A minibinder for a LOV protein from Paracoccaceae

The binder covers a mixed surface on its target, a LOV protein from Paracoccaceae. The patch takes in the N-terminal helix, a loop carrying a leucine and a proline, hydrophobic side chains from a strand, and a second helix with the loop after it. Several acidic residues lie among these.

The target sequence is: MDQKQFEKIRAVFDRSGVALTLVDMSLPEQPVVLANPPFLRMTGYTEGQILGFNCRFLQRGDENAQARADIRDALKLGRELQVVLRNYRANDEPFDNLLFLHPVGGRPDAPDYFLGSQFELGRSGNSEEAAAAGHAGALTGELARIGTVAARLEMDSRRHLAQAAAALVRAWERRG

The starting design is a helical minibinder of 64 residues: MRRARRLYRELVRLAYRRGRPVREVMARYGGAKALVQRALDSDDDDESDPEAERLLRAMIRALD

Computed backbone of the complex, before any changes:
């Protein structure tokens, strides 16, 4: 990916109200290479504490074994994923994160990057499904502005993403 | 290996500040990915990897 494309992604990150991260799949340990202010505010970490690390540290030593396996498979296969994870802020406060992963650039089976978006569950009261759907809609807009390579964005991705988010919110609410 | 890991993280942060993709910086140095990975995989906290450290410093300097 050239300098102009990276700056385009960075510009989206800087202006977006969606909590975003970008992971470089070609680098050792697949580090976070971009994180924007909404993500830093949500997690309580500084930019210097996030850049260069793999995001799994947000989980501490928690047993997210199935979610971890699903993420690993999505990264290997270059596929989108939506999953709920228990994460921890810098002050060790737990929160539930509805994580969205999307391949960006490269080939379909070997994307250059993965874009992650995070929606914190438990903040919207009785309107959690609608808030998550709104997040999915905003995320879809940001993905379109980035212009994912090889047309990985499917024609009804907006509706599919919102429906997946709602289903995960309902499942999360039943557990807790 | 602590020095190599700190340098690697500094490279990532600096590239972010400069708007430069780290992968493109590393691509200018043949074998850089493998060498950095070797240094990061070391189990010995006291073990240094002067070749990786020199390379990481060169990449950081190139971003200036």

All structures here are predictions, and every change in binding is computed from them rather than measured. Each mutant carries one or more swaps in the binder and is compared with the parent sequence, meaning the best design up to that point.

1. Gln37Phe changes a glutamine in the binder's third helix that rests against target Pro28. In the prediction, this swap neither helps nor hurts binding. The phenyl ring reaches target Leu27 as well as Pro28, and binder Leu40 also comes against the proline, while binder Lys33 loses its packing there. Binder Asp41 no longer sits near the like charge of target Glu29. The gains and losses may simply cancel, and the parent sequence keeps Gln37.

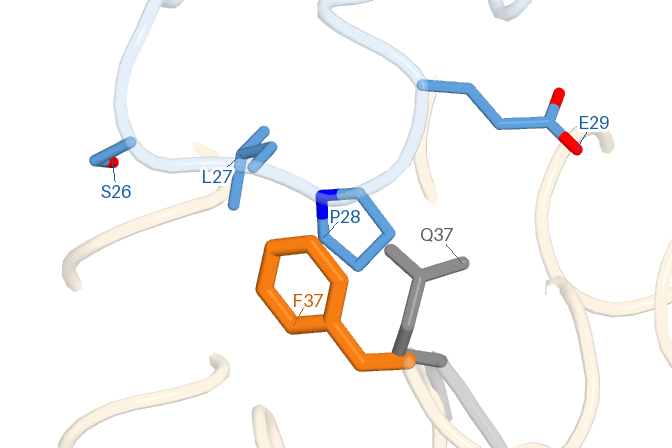
Gln37Phe beside target Ser26, Leu27, Pro28 and Glu29, with the old side chain in gray, the new one in orange and the target's residues in blue. Throughout, dashed lines are the polar contacts of just the one model drawn; the discussion ignores those that don't recur across predictions.

2. Arg18Glu reverses a charge at the end of the binder's first helix, where the arginine only grazes target Arg10. The model expects binding to hold. A glutamate might in principle pair with that target arginine, but it makes no lasting contact, so the position is probably too peripheral to matter much. The swap is not kept.

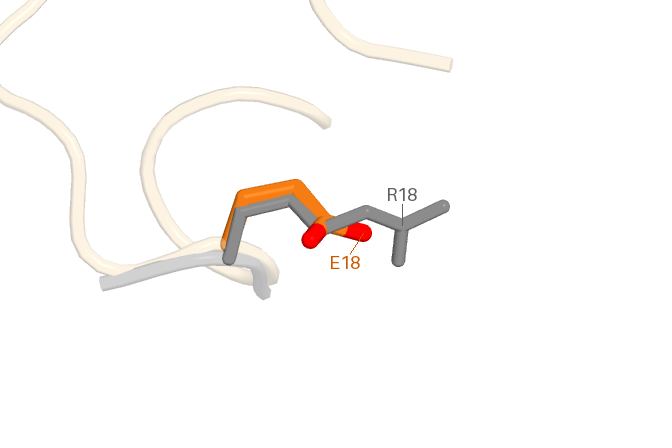
Arg18Glu, with no target residue near enough to be drawn.

3. Tyr16Phe/Pro21Phe alters the binder's first helix and the loop after it. Tyr16 lies against target Leu34, Glu47 and Leu51, hydrogen bonds to Glu47, and bonds through its backbone to target Arg10. Pro21 rests on target Gln3 and Phe6. Predicted binding comes out far weaker than for the parent sequence, and the mutant cannot be placed reliably on the target. Losing the tyrosine hydroxyl could be responsible, as could forcing a large ring into the loop, but the effects cannot be separated.

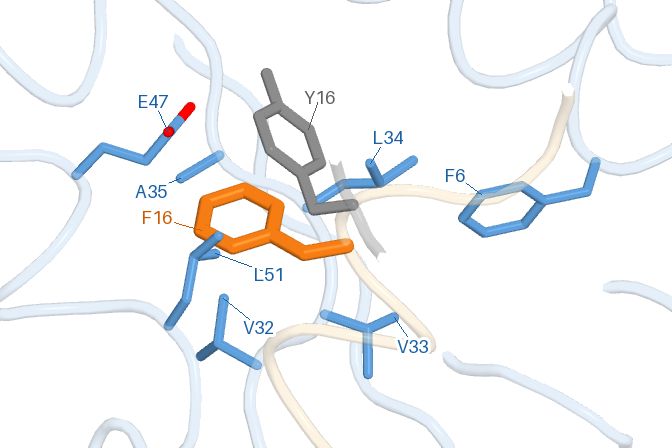
Tyr16Phe laid onto the parent's pose, among target residues including Leu34, Glu47 and Leu51.

4. Pro21Ala/Glu24Leu replaces the same loop proline, over target Gln3 and Phe6, and a glutamate in the binder's second helix that only brushes target Met1, Asp2 and Gln3. The pair greatly helps predicted binding. Ala21 keeps the contact with Phe6 and adds a backbone hydrogen bond to Gln3, while Leu24 settles against Asp2 and Gln3. Elsewhere, binder Asp41 is no longer close to target Glu29. Alanine has the backbone NH that proline lacks, and leucine offers nonpolar surface while removing a negative charge near target Asp2. Either or both could explain the gain, and both enter the parent sequence.

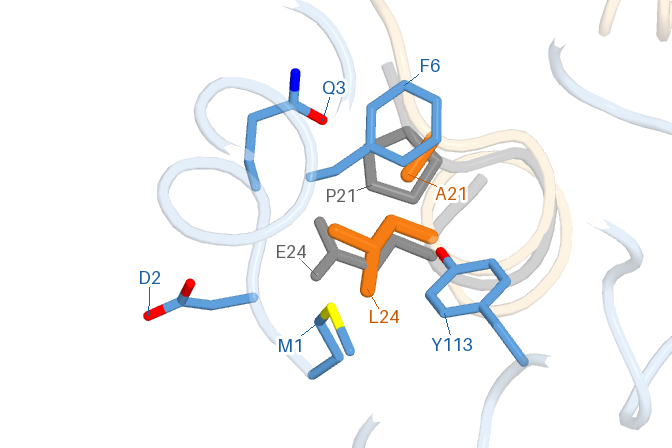
Pro21Ala/Glu24Leu with target Met1, Asp2, Gln3, Phe6 and Tyr113.

5. Arg23Phe removes an arginine in the binder's second helix that forms salt bridges with target Asp24 and Asp112 and a hydrogen bond with target Ser26. The model expects binding to fall steeply and finds no dependable arrangement for the complex. A phenyl ring can make none of those bonds and would probably leave the carboxylates against a nonpolar face. Arg23 stays.

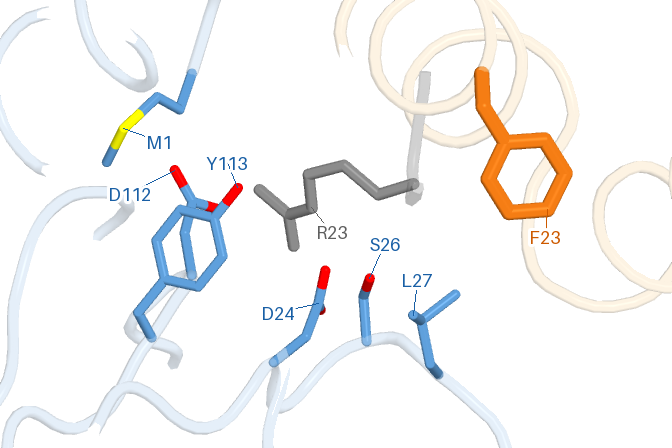
Arg23Phe laid onto the parent's pose, near target residues including Asp24, Ser26 and Asp112.

6. Lys33Arg is a conservative swap in the binder's third helix, where the lysine hydrogen bonds to the backbone of target Ser26 and lies against Ser26 and Pro28. Computed binding comes out much weaker than for the parent sequence. The arginine retains the hydrogen bond and the proline contact but loses the packing against Ser26. Binder Arg23 also loses its packing against target Asp24, as does binder Val36 against target Pro28. Since the charge is unchanged, the bulkier guanidinium group may be disturbing a close fit around this target loop.

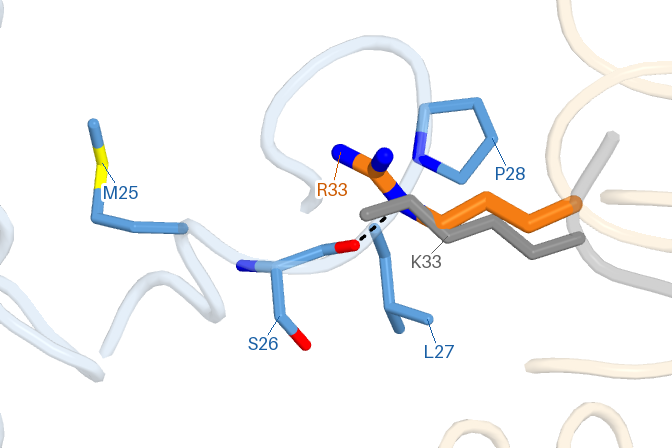
Lys33Arg beside target Met25, Ser26, Leu27 and Pro28.

7. Leu40Phe enlarges a residue further along the binder's third helix that leans on target Glu29. This badly hurts predicted binding. No trustworthy placement emerges, so there are no new contacts to explain the loss, though a rigid ring may fit poorly against the target loop.

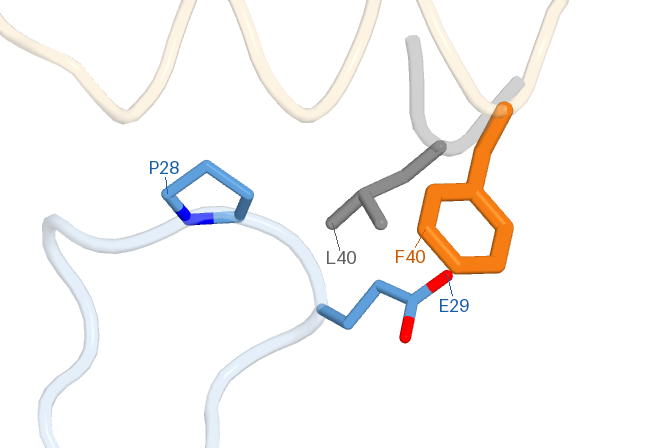
Leu40Phe laid onto the parent's pose, next to target Pro28 and Glu29.

8. Arg13Ala/Lys33Asp changes the binder's first and third helices. Arg13 lies over target Gly48 and Leu51 and hydrogen bonds to the Gly48 backbone, while Lys33 engages target Ser26 and Pro28. The model expects a large drop in binding and cannot settle on a bound structure. Alanine gives up most of the side chain, and aspartate is short and cannot donate a hydrogen bond as lysine does. Either could account for the result.

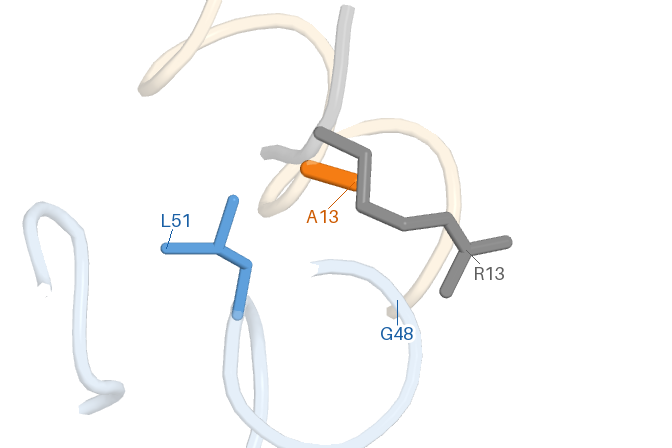
Arg13Ala laid onto the parent's pose, with target Gly48 and Leu51.

9. Gly19His adds a side chain in the loop after the binder's first helix, where the glycine backbone hydrogen bonds to target Gln3. Modelled binding is far weaker than for the parent sequence, and the docking is uncertain. Glycine can adopt backbone angles that other residues find costly, so the turn may depend on it, or there may be no room for histidine.

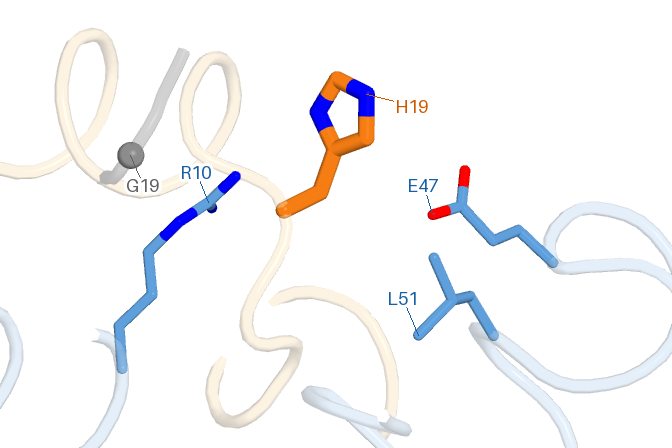
Gly19His laid onto the parent's pose, with target Arg10, Glu47 and Leu51.

10. Arg5Ile/Val22Ser replaces an arginine in the binder's first helix that pairs with target Glu29, and a valine in its second helix that touches target Leu27. Together they severely hurt predicted binding, and no reliable contacts can be read for either new residue. Isoleucine cannot form the salt bridge, and serine is a poor partner for leucine, but the share due to each is unknown.

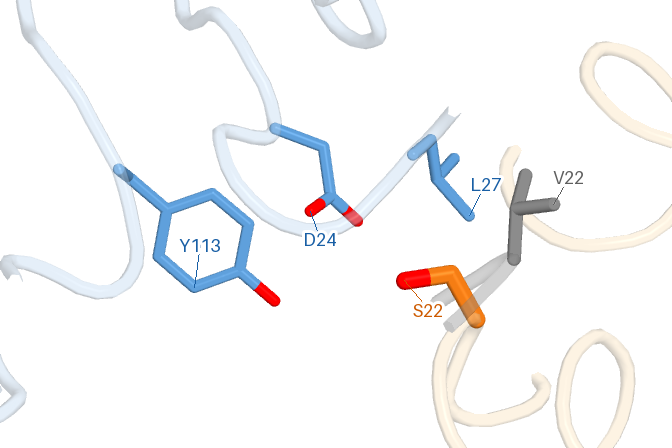
Val22Ser with target Asp24, Leu27 and Tyr113.

11. Arg13Glu reverses the charge of the binder's first-helix residue that covers target Gly48 and Leu51 and bonds to the Gly48 backbone. Binding is expected to fall sharply, and the model offers no convincing complex. A plausible reason is that the carboxylate would lie close to target Glu47 and over a largely nonpolar patch, paying both for repulsion and for shedding water.

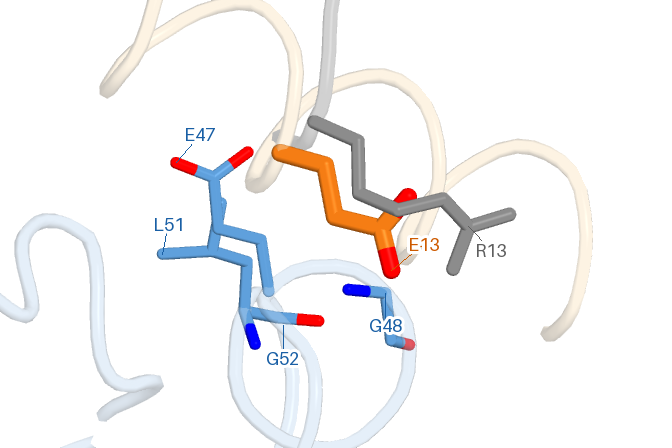
Arg13Glu laid onto the parent's pose, with target Glu47, Gly48, Leu51 and Gly52.

12. Tyr8Asn/Leu24Ile changes a tyrosine in the binder's first helix, which lies against target Pro28 and hydrogen bonds to its backbone, along with the binder leucine on target Asp2 and Gln3. Predicted binding ends up far below that of the parent sequence, with no well-defined bound position. Asparagine is probably too short to stand in for tyrosine, and beta-branched isoleucine may suit the helix less than leucine. This mutant does not distinguish the two.

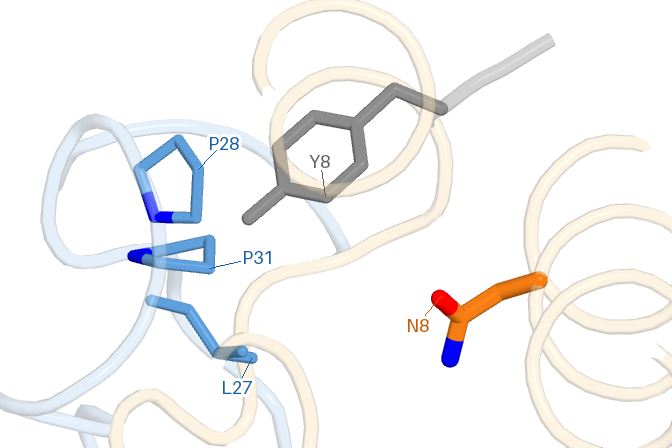
Tyr8Asn laid onto the parent's pose, near target Leu27, Pro28 and Pro31.

13. Tyr16Arg/Arg17Glu alters neighbours in the binder's first helix. Tyr16 sits among target Arg10, Leu34, Glu47 and Leu51, with hydrogen bonds to Arg10 and Glu47, whereas Arg17 hardly reaches Arg10. The pair hurts binding in the prediction. Arg16 still touches both target leucines and forms salt bridges with target Asp14 and Glu47, but it loses the backbone bond to Arg10 and brings a like charge beside it. Glu17 has no stable partner. Elsewhere, binder Arg9 and Gln37 gain hydrogen bonds to the backbones of target Gly48 and Glu29 respectively, and binder Met26 meets target Leu27. Repulsion and the missing ring may outweigh these additions, though Arg17Glu could also contribute.

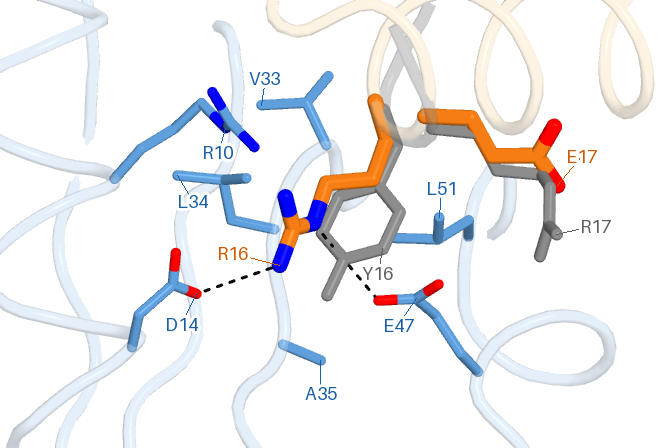
Tyr16Arg/Arg17Glu among target residues including Arg10, Asp14, Leu34, Glu47 and Leu51.

14. Tyr8Phe removes only the hydroxyl from the binder tyrosine that rests on target Pro28 and bonds to its backbone. The model expects binding to fall a long way and cannot position the mutant with any certainty. As the ring is preserved, the hydrogen bond looks important. Asparagine, though polar, probably cannot reach the same backbone atom.

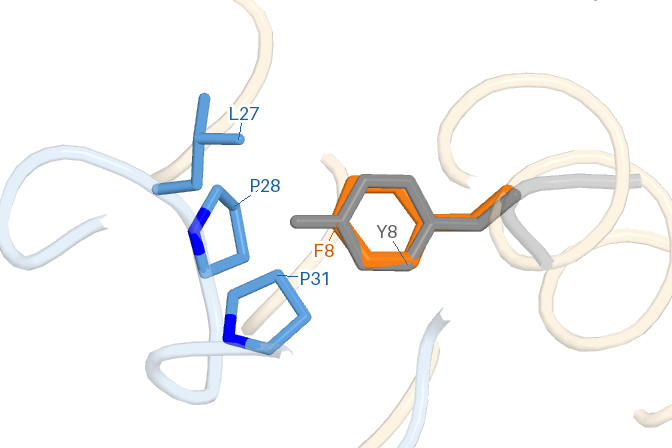
Tyr8Phe laid onto the parent's pose, near target Leu27, Pro28 and Pro31.

15. Arg13Met puts an uncharged, flexible side chain in place of the binder arginine that lies over target Gly48 and Leu51 and bonds to the Gly48 backbone. Predicted binding comes out stronger than for the parent sequence. Methionine gives up the hydrogen bond, keeps the packing and extends it to target Glu47, while binder Met26 gains contact with target Leu27. The site seems to reward the long nonpolar stretch that arginine and methionine share, without needing a positive charge, whereas glutamate brings an unwelcome negative one. Met13 joins the parent sequence.

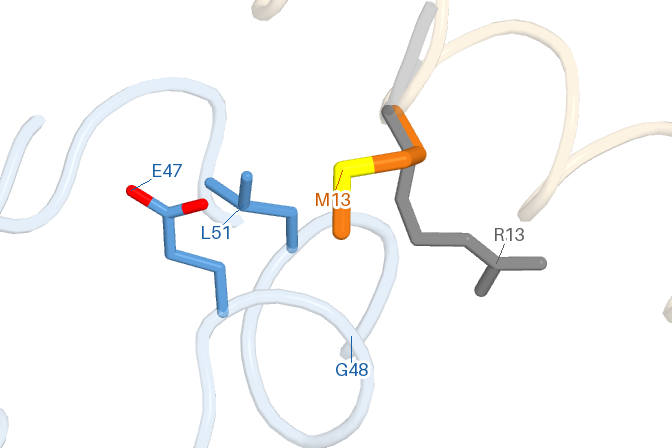
Arg13Met with target Glu47, Gly48 and Leu51.

16. Arg9Phe replaces an arginine in the binder's first helix that lies along target Gly52 and Phe53. The swap greatly hurts computed binding, and no credible complex is found. The contacts do not explain why, since the arginine makes only packing contacts in the parent, although a ring may be unable to follow the surface as a flexible chain does. Arg9 stays.

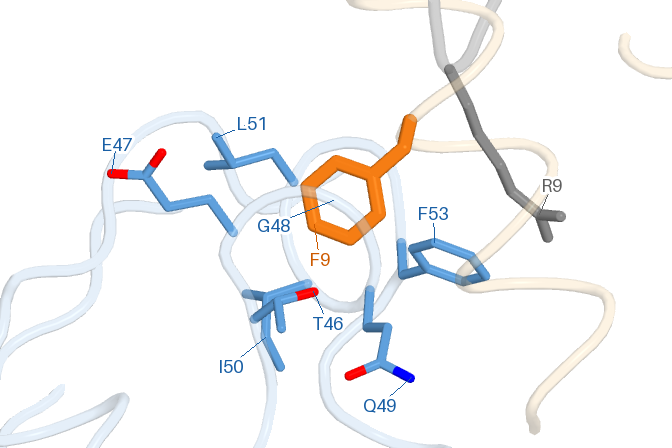
Arg9Phe laid onto the parent's pose, near target residues including Gly48, Leu51 and Phe53.

The best design carries Arg13Met/Pro21Ala/Glu24Leu. It is predicted to bind far better than the starting design, and its interface is modelled with confidence.

Its sequence is: MRRARRLYRELVMLAYRRGRAVRLVMARYGGAKALVQRALDSDDDDESDPEAERLLRAMIRALD

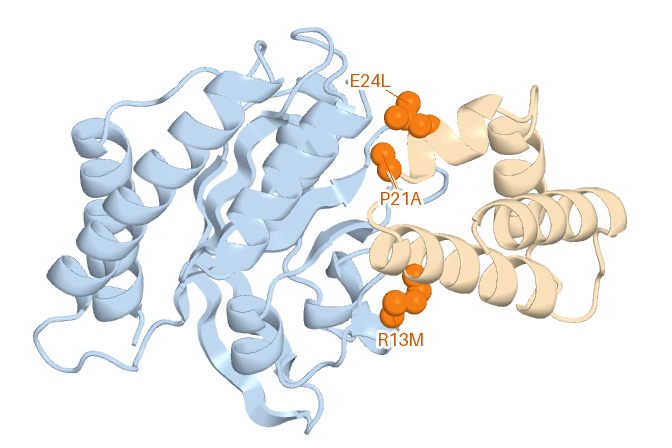
The whole final complex, with the target in pale blue, the binder in pale orange and the side chains changed by Arg13Met/Pro21Ala/Glu24Leu as orange spheres.

The predictions favor a binder that fits closely around the target loop from Ser26 to Glu29. On the binder, that means tyrosine at position 8, hydroxyl included, lysine at 33 and leucine at 40, with arginine at 23 to pair with target Asp24 and Asp112. Binder Arg5 and Val22 also meet this loop, although they are tested only together.

Over the patch around target Leu51, the predictions favor a long, uncharged methionine at binder position 13, alongside Arg9, the untested Val12, and Tyr16, whose support comes only from double mutants. At the target's N-terminal end they favor binder Gly19 with Ala21 and Leu24 as a pair, which provides backbone hydrogen bonds and modest nonpolar packing. Binder positions 18 and 37 are indifferent to the swap tried at each.

The changes to avoid in the binder, by these predictions, are phenylalanine at 8, 9, 23 or 40, glutamate at 13, histidine at 19 and arginine at 33. Around the target loop especially, even a conservative swap can be costly in the model.